User: The target is a DUF4890 domain-containing protein from Carboxylicivirga, or possibly one domain of it: MKKQILKLTMMICALALMTNVNAQKLSKKAQDAVKQEVTEMAQVMDLSQDQQNQMIELKTQLRLKNAKASKEHAKGSQELKDVRKANMQAYMADMKKVCTKEQMAKWQKHKKAQKNK

The starting binder is an antibody Fv: VH: EVQLQESGPSLVKPSQTLSLTCSVTGDSISSGNWSWIRKFPGNKLEYMGYIYYGRDPNYHPSLKSRISITRDTSKNQHYLQLSSVTTEDTATYYCANDSRGYWGEGTLVTVSA VL: DIVLTQSPATLSVTPGDSVSLSCRASQSVFKNLHWYQQKSHESPRLLIKYASTLHSGIPSRFSGSGSGTDFTLSINSVETEDFGMYFCQQGLYSPSTFGGGTKLEIK

Co-folded model of the target and the binder:
């Protein structure tokens, strides 16, 4: 029973997401950029294939939500900044559910090292 | 030291179900990616599918109607079932943990009348 | 499905030679390409992950390069223990797929 409810919930959430962004999909170039970014993450964090697939979905949804925000709010507005911040916070929360604490630490160390170069 | 060992029949008749067990020691199957790969005569490798903790299995599309990958974490084992086999399913079957590069020794399964 | 095409199918060399094995993907897999060795009667052994990262315990004479669709496994100064089959695998697109292999054999 719990597995059936979880599967149905995940299907409903996926359908809702597709409905909410059905007017827009990522371009081929943007899809490739997501896959390239996740490949770097997978190398650094030693992600499983399942974790890679989940991260591709999470990053795709982040880009779609931010593209929607840019259409709905003026460039440079506080409203746009607030929505993008909330989208990033939701993405980070979901990423913590997919990745272990050890994997997250490796990624943060990698990002810090890149910033210093 | 992590070890994976396949067990099951070496000979299966066409139309039967092939059932294999992967026994894992030195690591827990309750985390990580646990997969089945087979090697056909002629050295062709096929990734059959995998399970990841707490998720439904992911299967090769050509096998989806006949494959089942399951686990029993209390026994630290995962299982392959492949139904309706034909002689084209004759292969050496491996279990593996992809992310850590661990593979079992492999078991040859011959499908023959 | 992503097709990985390995060439040559067979490579005959003398120990001490340096060699390169090719793997080409039918579409970009970025750096999500891994190399395995399989000797007779043994299970596959992971050599290189993510195109160029040497797996723990693998001798430094092995190296990998490439991204996108074209990848190379290099063996600097082949040793007698290196003869066997070499496979590439992509792990980005489901289903994960393997190349057809290159047999490295003694000349």
């Amino acid at each position: 029973m719990k597995k059936q409810i979880l599967k149905l919930t995940m299907m409903i959430c996926a359908l809702a997401l597709m409905t909410n962004v059905n007017a827009q999909k990522l371009s081929k170039k943007a899809q490739d950029a997501v896959k390239q970014e996740v490949t770097e993450m997978a190398q650094v964090m030693d992600l499983s294939q399942d974790q890679q697939n989940q991260m591709i979905e999470l990053k795709t949804q982040l880009r779609l939500k931010n593209a929607k925000a840019s259409k709905e709010h003026a460039k440079g507005s506080q409203e746009l900044k607030d929505v993008r911040k909330a989208n990033m916070q939701a993405y980070m929360a979901d990423m913590k559910k997919v990745c272990t604490k050890e994997q997250m630490a490796k990624w943060q160390k990698h990002k810090k090292a890149q910033k210093n170069k | 030291e992590v070890q994976l060992q396949e067990s099951g029949p070496s000979l299966v008749k066409p139309s039967q179900t092939l059932s294999l067990t992967c026994s894992v020691t030195g690591d827990s199957i309750s985390s990580g990616n646990w997969s089945w790969i087979r090697k056909f005569p002629g050295n062709k490798l096929e990734y059959m599918g995998y399970i990841y903790y707490g998720r439904d299995p992911n299967y090769h599309p050509s096998l989806k109607s006949r494959i089942s990958i399951t686990r029993d974490t209390s026994k630290n084992q995962h299982y392959l079932q492949l139904s309706s086999v034909t002689t084209e399913d004759t292969a050496t079957y491996y279990c593996a943990n992809d992310s850590r590069g661990y593979w079992g020794e492999g078991t040859l399964v011959t499908v023959s009348a | 499905d992503i097709v990985l095409t390995q060439s040559p199918a067979t490579l005959s060399v003398t120990p001490g030679d340096s060699v390169s094995l090719s793997c080409r993907a039918s579409q970009s897999v970025f750096k999500n390409l891994h190399w395995y060795q399989q000797k007779s009667h043994e299970s596959p052994r992971l050599l290189i992950k993510y195109a160029s990262t040497l797996h723990s315990g693998i001798p430094s004479r092995f190296s990998g390069s490439g991204s996108g669709t074209d990848f190379t496994l290099s063996i600097n100064s082949v040793e007698t223990e290196d003869f066997g089959m070499y496979f590439c695998q992509q792990g980005l697109y489901s289903p994960s797929t393997f190349g057809g292999g290159t047999k490295l054999e003694i000349k």

Where does it sit?

Advisor: It covers helical target residues from D32 to Q43 and Q49 to I56, plus the loop D46, L47 and S48 between them. All structures and outcomes here are computed from models, not measured. Binder residues are marked HC (heavy chain) or LC (light chain), and unmarked residues are the target's. Numbering is sequential along each chain.

User: The first round pairs HC R55K with HC S99A. What happens?

Advisor: HC R55, in CDR-H2, forms a salt bridge with D50 and a hydrogen bond to Q54, while HC S99, in CDR-H3, only grazes D46. The pair ranks far lower than the start, with no reliable pose. Lysine keeps the charge but may not bridge both partners as arginine does, though either substitution could be responsible.

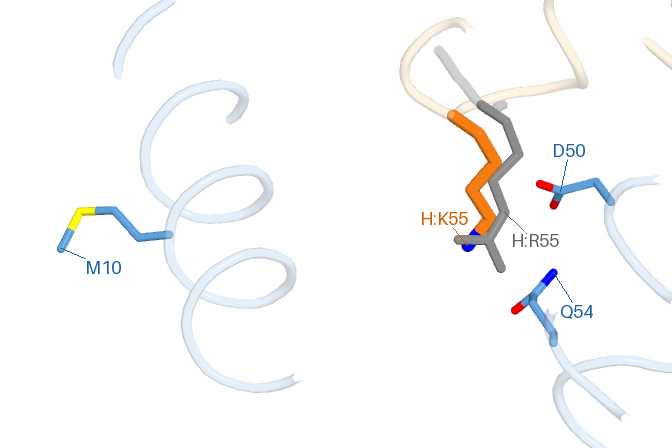
HC R55K near target D50 and Q54, with the old side chain gray, the new one orange and target residues blue. The close-ups each come from a single predicted structure, whose polar contacts are dashed; the text counts only contacts that most of the models share.

User: What about HC R55L with LC T53Q?

Advisor: Both starting residues make polar contacts: HC R55 with D50 and Q54, and LC T53, in CDR-L2, with Q43. The combination is expected to hurt badly. Its placement is uncertain, but leucine cannot form a salt bridge, and glutamine may be too long to keep threonine's hydrogen bond.

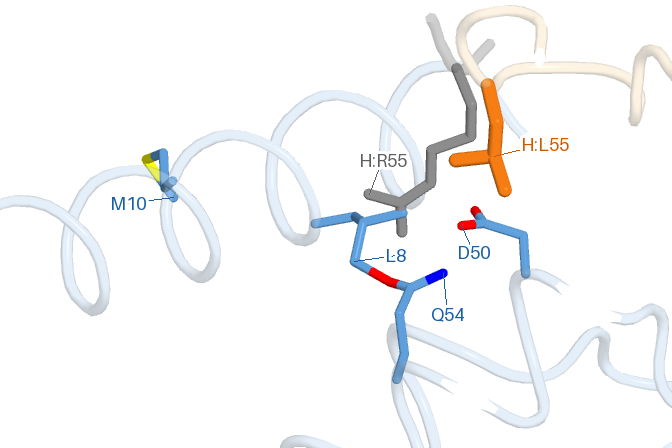
HC R55L with target D50 and Q54.

User: And HC Y50F alone?

Advisor: This CDR-H2 tyrosine rests against Q49 and D50. Removing its hydroxyl is predicted to weaken binding greatly. No dependable pose emerges, and the starting contacts don't explain so large a loss, although a hydroxyl may suit these polar neighbors.

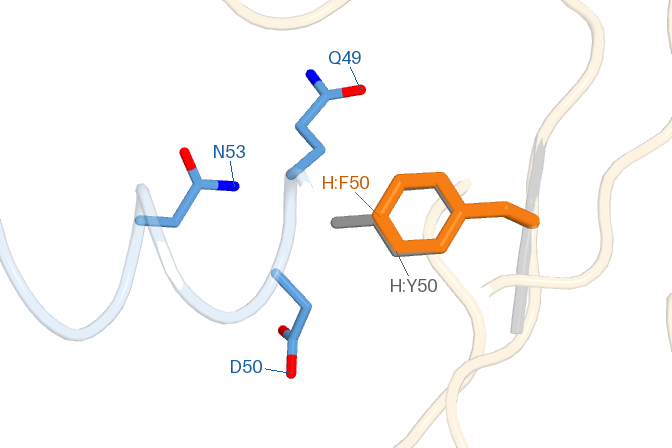
HC Y50F, laid onto the earlier design's pose, with target Q49, D50 and N53.

User: How does LC F30Q fare?

Advisor: LC F30, in CDR-L1, lies along a helix against D32, K35, Q36 and T39. The variant scores far below the start and has no trustworthy pose. A broad ring probably covers the carbon portions of these side chains better than flexible glutamine can.

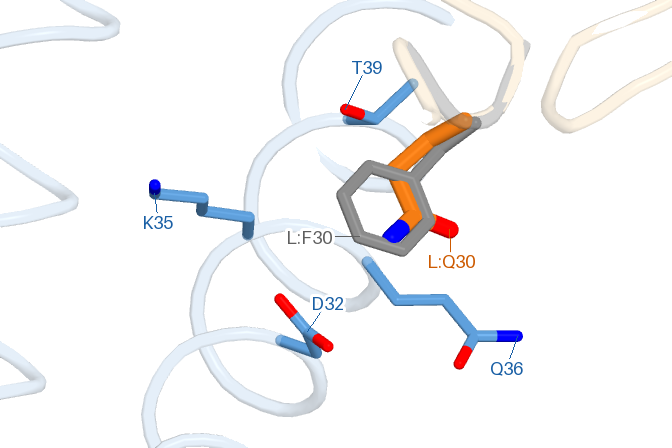
LC F30Q with target D32, K35, Q36 and T39.

User: What does LC Y93F do?

Advisor: LC Y93, in CDR-L3, leans on K35. The substitution is predicted to be harmful. The new contacts are unclear, but since the ring remains, the hydroxyl seems to matter, perhaps as a partner for the lysine's amino group.

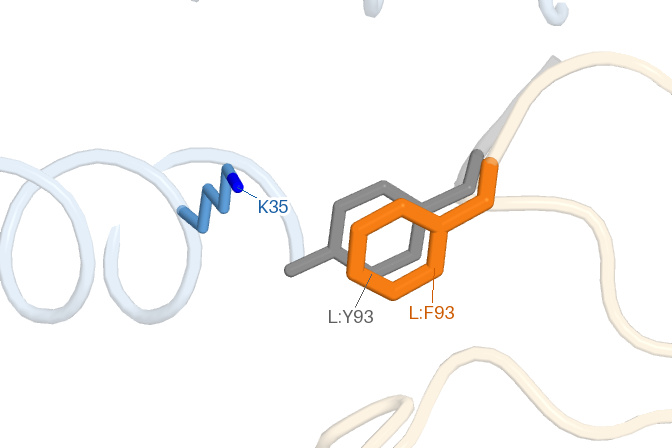
LC Y93F beside target K35.

User: Next are HC Y52H and LC Y50R together.

Advisor: HC Y52, in CDR-H2, contacts S48, D50 and Q51, hydrogen bonding to the last. LC Y50, in CDR-L2, covers A42 and Q43. This design ranks lower and cannot be placed with confidence. Histidine offers less surface, and arginine may bring charge to a small nonpolar patch, but their effects can't be separated.

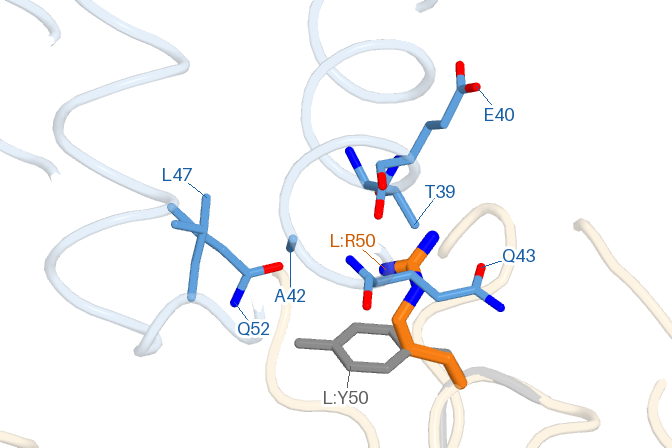
LC Y50R, laid onto the earlier design's pose, with target residues including A42 and Q43.

User: And HC Y52L with LC N32L?

Advisor: HC Y52 has those same contacts around Q51, and LC N32, in CDR-L1, hydrogen bonds to T39 and Q52. A large drop in binding is predicted, with no settled pose. Neither leucine can make side-chain hydrogen bonds, and their branched shapes may fit poorly.

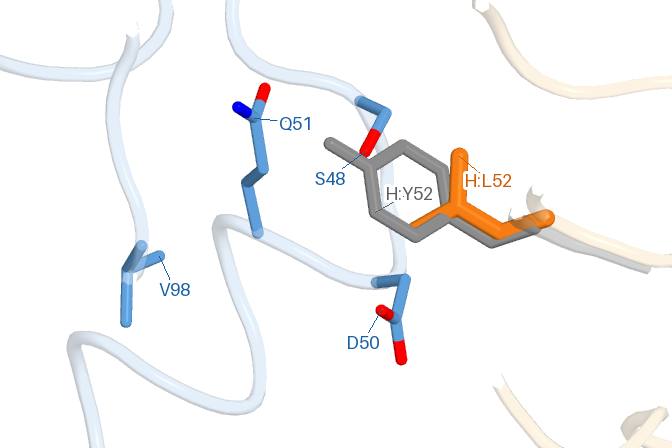
HC Y52L, laid onto the earlier design's pose, with target S48, D50 and Q51.

User: What about LC S94G and LC S96A?

Advisor: Both CDR-L3 serines just brush Q49. The pair scores far below the start, leaving the pose unresolved. Such light contacts don't account for that, so a change in the loop's shape or flexibility is one possibility.

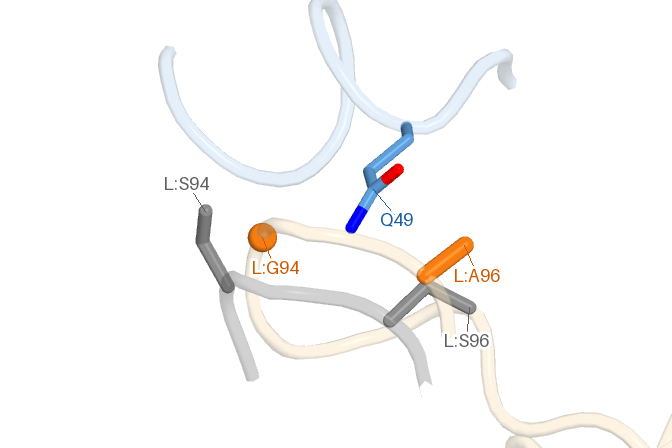
LC S94G and LC S96A near target Q49.

User: How does LC Y50F do?

Advisor: The tyrosine lies over A42 and Q43. The variant ranks far higher and becomes the best design so far. Phenylalanine keeps both contacts, and HC R55 now also presses against D50. The hydroxyl may have been costly to bury, though the contacts alone don't explain the size of the gain.

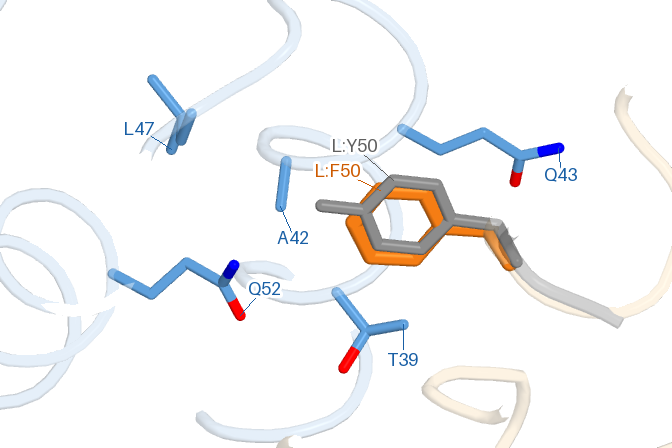
LC Y50F with target T39, A42, Q43, L47 and Q52.

User: From that design, what do LC F50L and LC Y93Q do?

Advisor: LC F50 covers A42 and Q43, while LC Y93 now only skims K35. The substitutions are expected to hurt severely, and no reliable pose results. Both remove aromatic rings, so lost flat surface is a plausible cause, at either position.

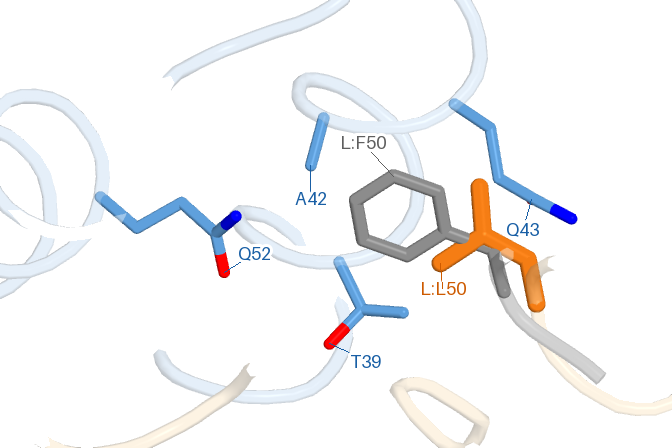
LC F50L with target T39, A42, Q43 and Q52.

User: And HC Y52L with LC F30H?

Advisor: Here HC Y52 sits against D50 and Q51, and LC F30 against D32, K35 and Q36. The pair ranks far lower than the best design so far, with uncertain placement. That fits a preference for six-membered aromatic rings at both positions, without showing which matters more.

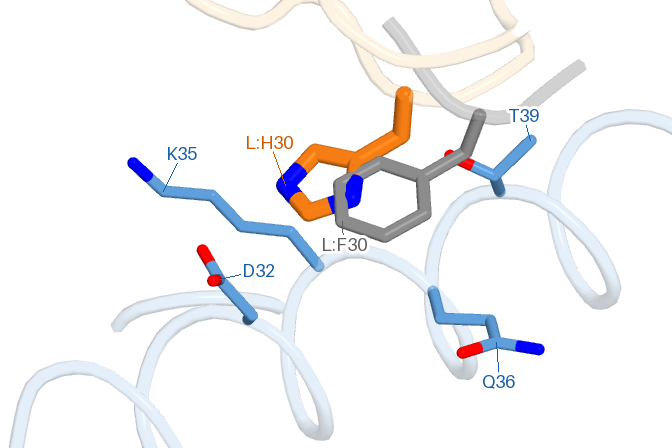
LC F30H with target D32, K35, Q36 and T39.

User: What about HC Y52F alone?

Advisor: The tyrosine touches D50 and Q51. Replacing it is predicted to weaken binding. The new ring keeps Q51 but loses D50. HC R55 gains a hydrogen bond to Q54 but no longer lies against D50, HC Y50 loses a hydrogen bond it had formed to D50, and HC N33 leaves S48. The hydroxyl may help keep this cluster seated.

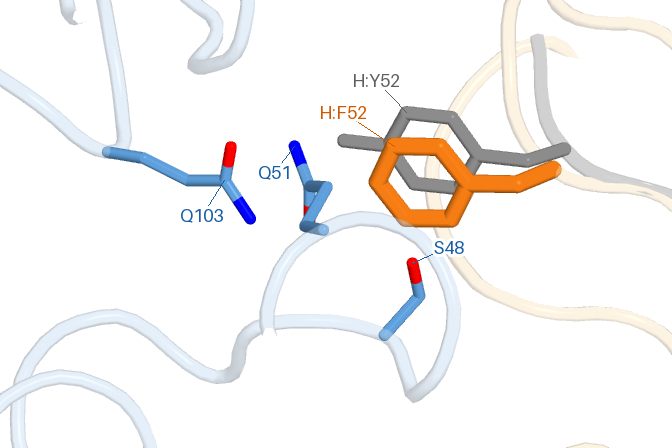
HC Y52F, with the old binder laid onto the new pose, near target S48 and Q51.

User: And HC R55H?

Advisor: The arginine lies against D50 and Q54 and forms a salt bridge with D50. This variant scores below the best design so far. Histidine makes no stable target contact and the pose shifts, with HC Y52 leaving D50 and HC Y50 bonding to that residue's backbone. Histidine probably lacks the necessary reach and charge.

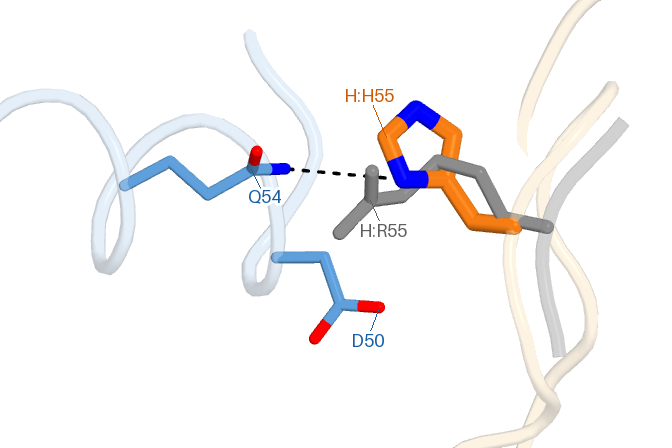
HC R55H, with the old binder laid onto the new pose, near target D50 and Q54.

User: What happens with HC N33E and HC Y52F together?

Advisor: HC N33, in CDR-H1, touches S48 and hydrogen bonds to the backbone of D50, while HC Y52 contacts D50 and Q51. The pair is predicted to be helpful and is carried forward. HC E33 nestles against S48 and Q49, hydrogen bonding to S48 and the backbones of Q49 and D50. HC F52 keeps both contacts, and LC F30 regains T39. Since HC Y52F alone ranks lower, glutamate likely drives the gain, perhaps by capping the exposed backbone amides where the helix begins.

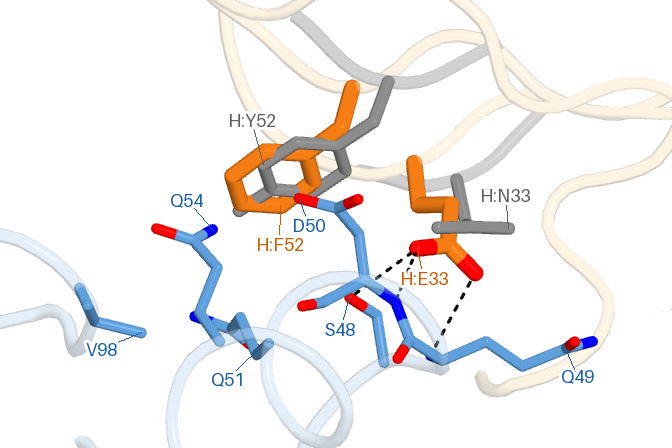
HC N33E and HC Y52F with target S48, Q49, D50, Q51 and Q54.

User: On that design, how do HC S99P and LC N32P fare?

Advisor: HC S99 has only glancing contact with D46 and S48, and LC N32 hydrogen bonds to Q52. Together the substitutions rank higher and are kept. HC P99 fits against D46, L47 and S48, and LC P32 against T39 and Q52. LC K31 gains contact with T39 and a hydrogen bond to Q43, which also bonds to the LC F50 backbone. Compact, rigid prolines may fill gaps and steady the loops, but neither is tested alone.

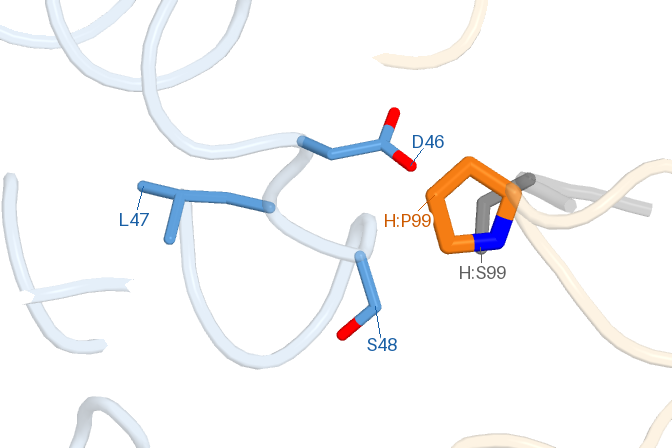
HC S99P with target D46, L47 and S48.

User: Which design is best overall, and what does this target want?

Advisor: The best carries HC N33E, HC Y52F, HC S99P, LC N32P and LC Y50F. It ranks far higher than the start, with a confidently modeled interface: VH: EVQLQESGPSLVKPSQTLSLTCSVTGDSISSGEWSWIRKFPGNKLEYMGYIFYGRDPNYHPSLKSRISITRDTSKNQHYLQLSSVTTEDTATYYCANDPRGYWGEGTLVTVSA VL: DIVLTQSPATLSVTPGDSVSLSCRASQSVFKPLHWYQQKSHESPRLLIKFASTLHSGIPSRFSGSGSGTDFTLSINSVETEDFGMYFCQQGLYSPSTFGGGTKLEIK

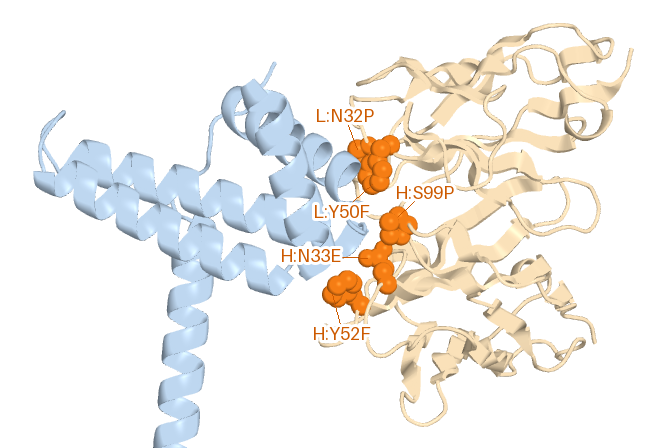
The whole final complex, with the target pale blue, the binder pale orange and side chains that differ from the start as orange spheres.

Around target S48 to Q54, the predictions favor polar anchors: glutamate at HC 33 for the exposed backbone, tyrosine at HC 50 and arginine at HC 55 for D50. HC 52 suits a six-membered aromatic ring, with phenylalanine favored only alongside HC E33.

Along target D32 to Q43, they favor phenylalanine at LC 30 and LC 50, and tyrosine at LC 93, which now hydrogen bonds to K35. Prolines at HC 99 and LC 32 are favored as a pair. The best design also retains LC K49's salt bridge to D46, LC T53's hydrogen bond to Q43 and LC G91's backbone bond to Q52.

The predictions argue against shortening HC R55, swapping the interface rings for smaller or flexible side chains, replacing the LC 94 and LC 96 serines together, or removing the hydroxyl of HC Y50 or LC Y93.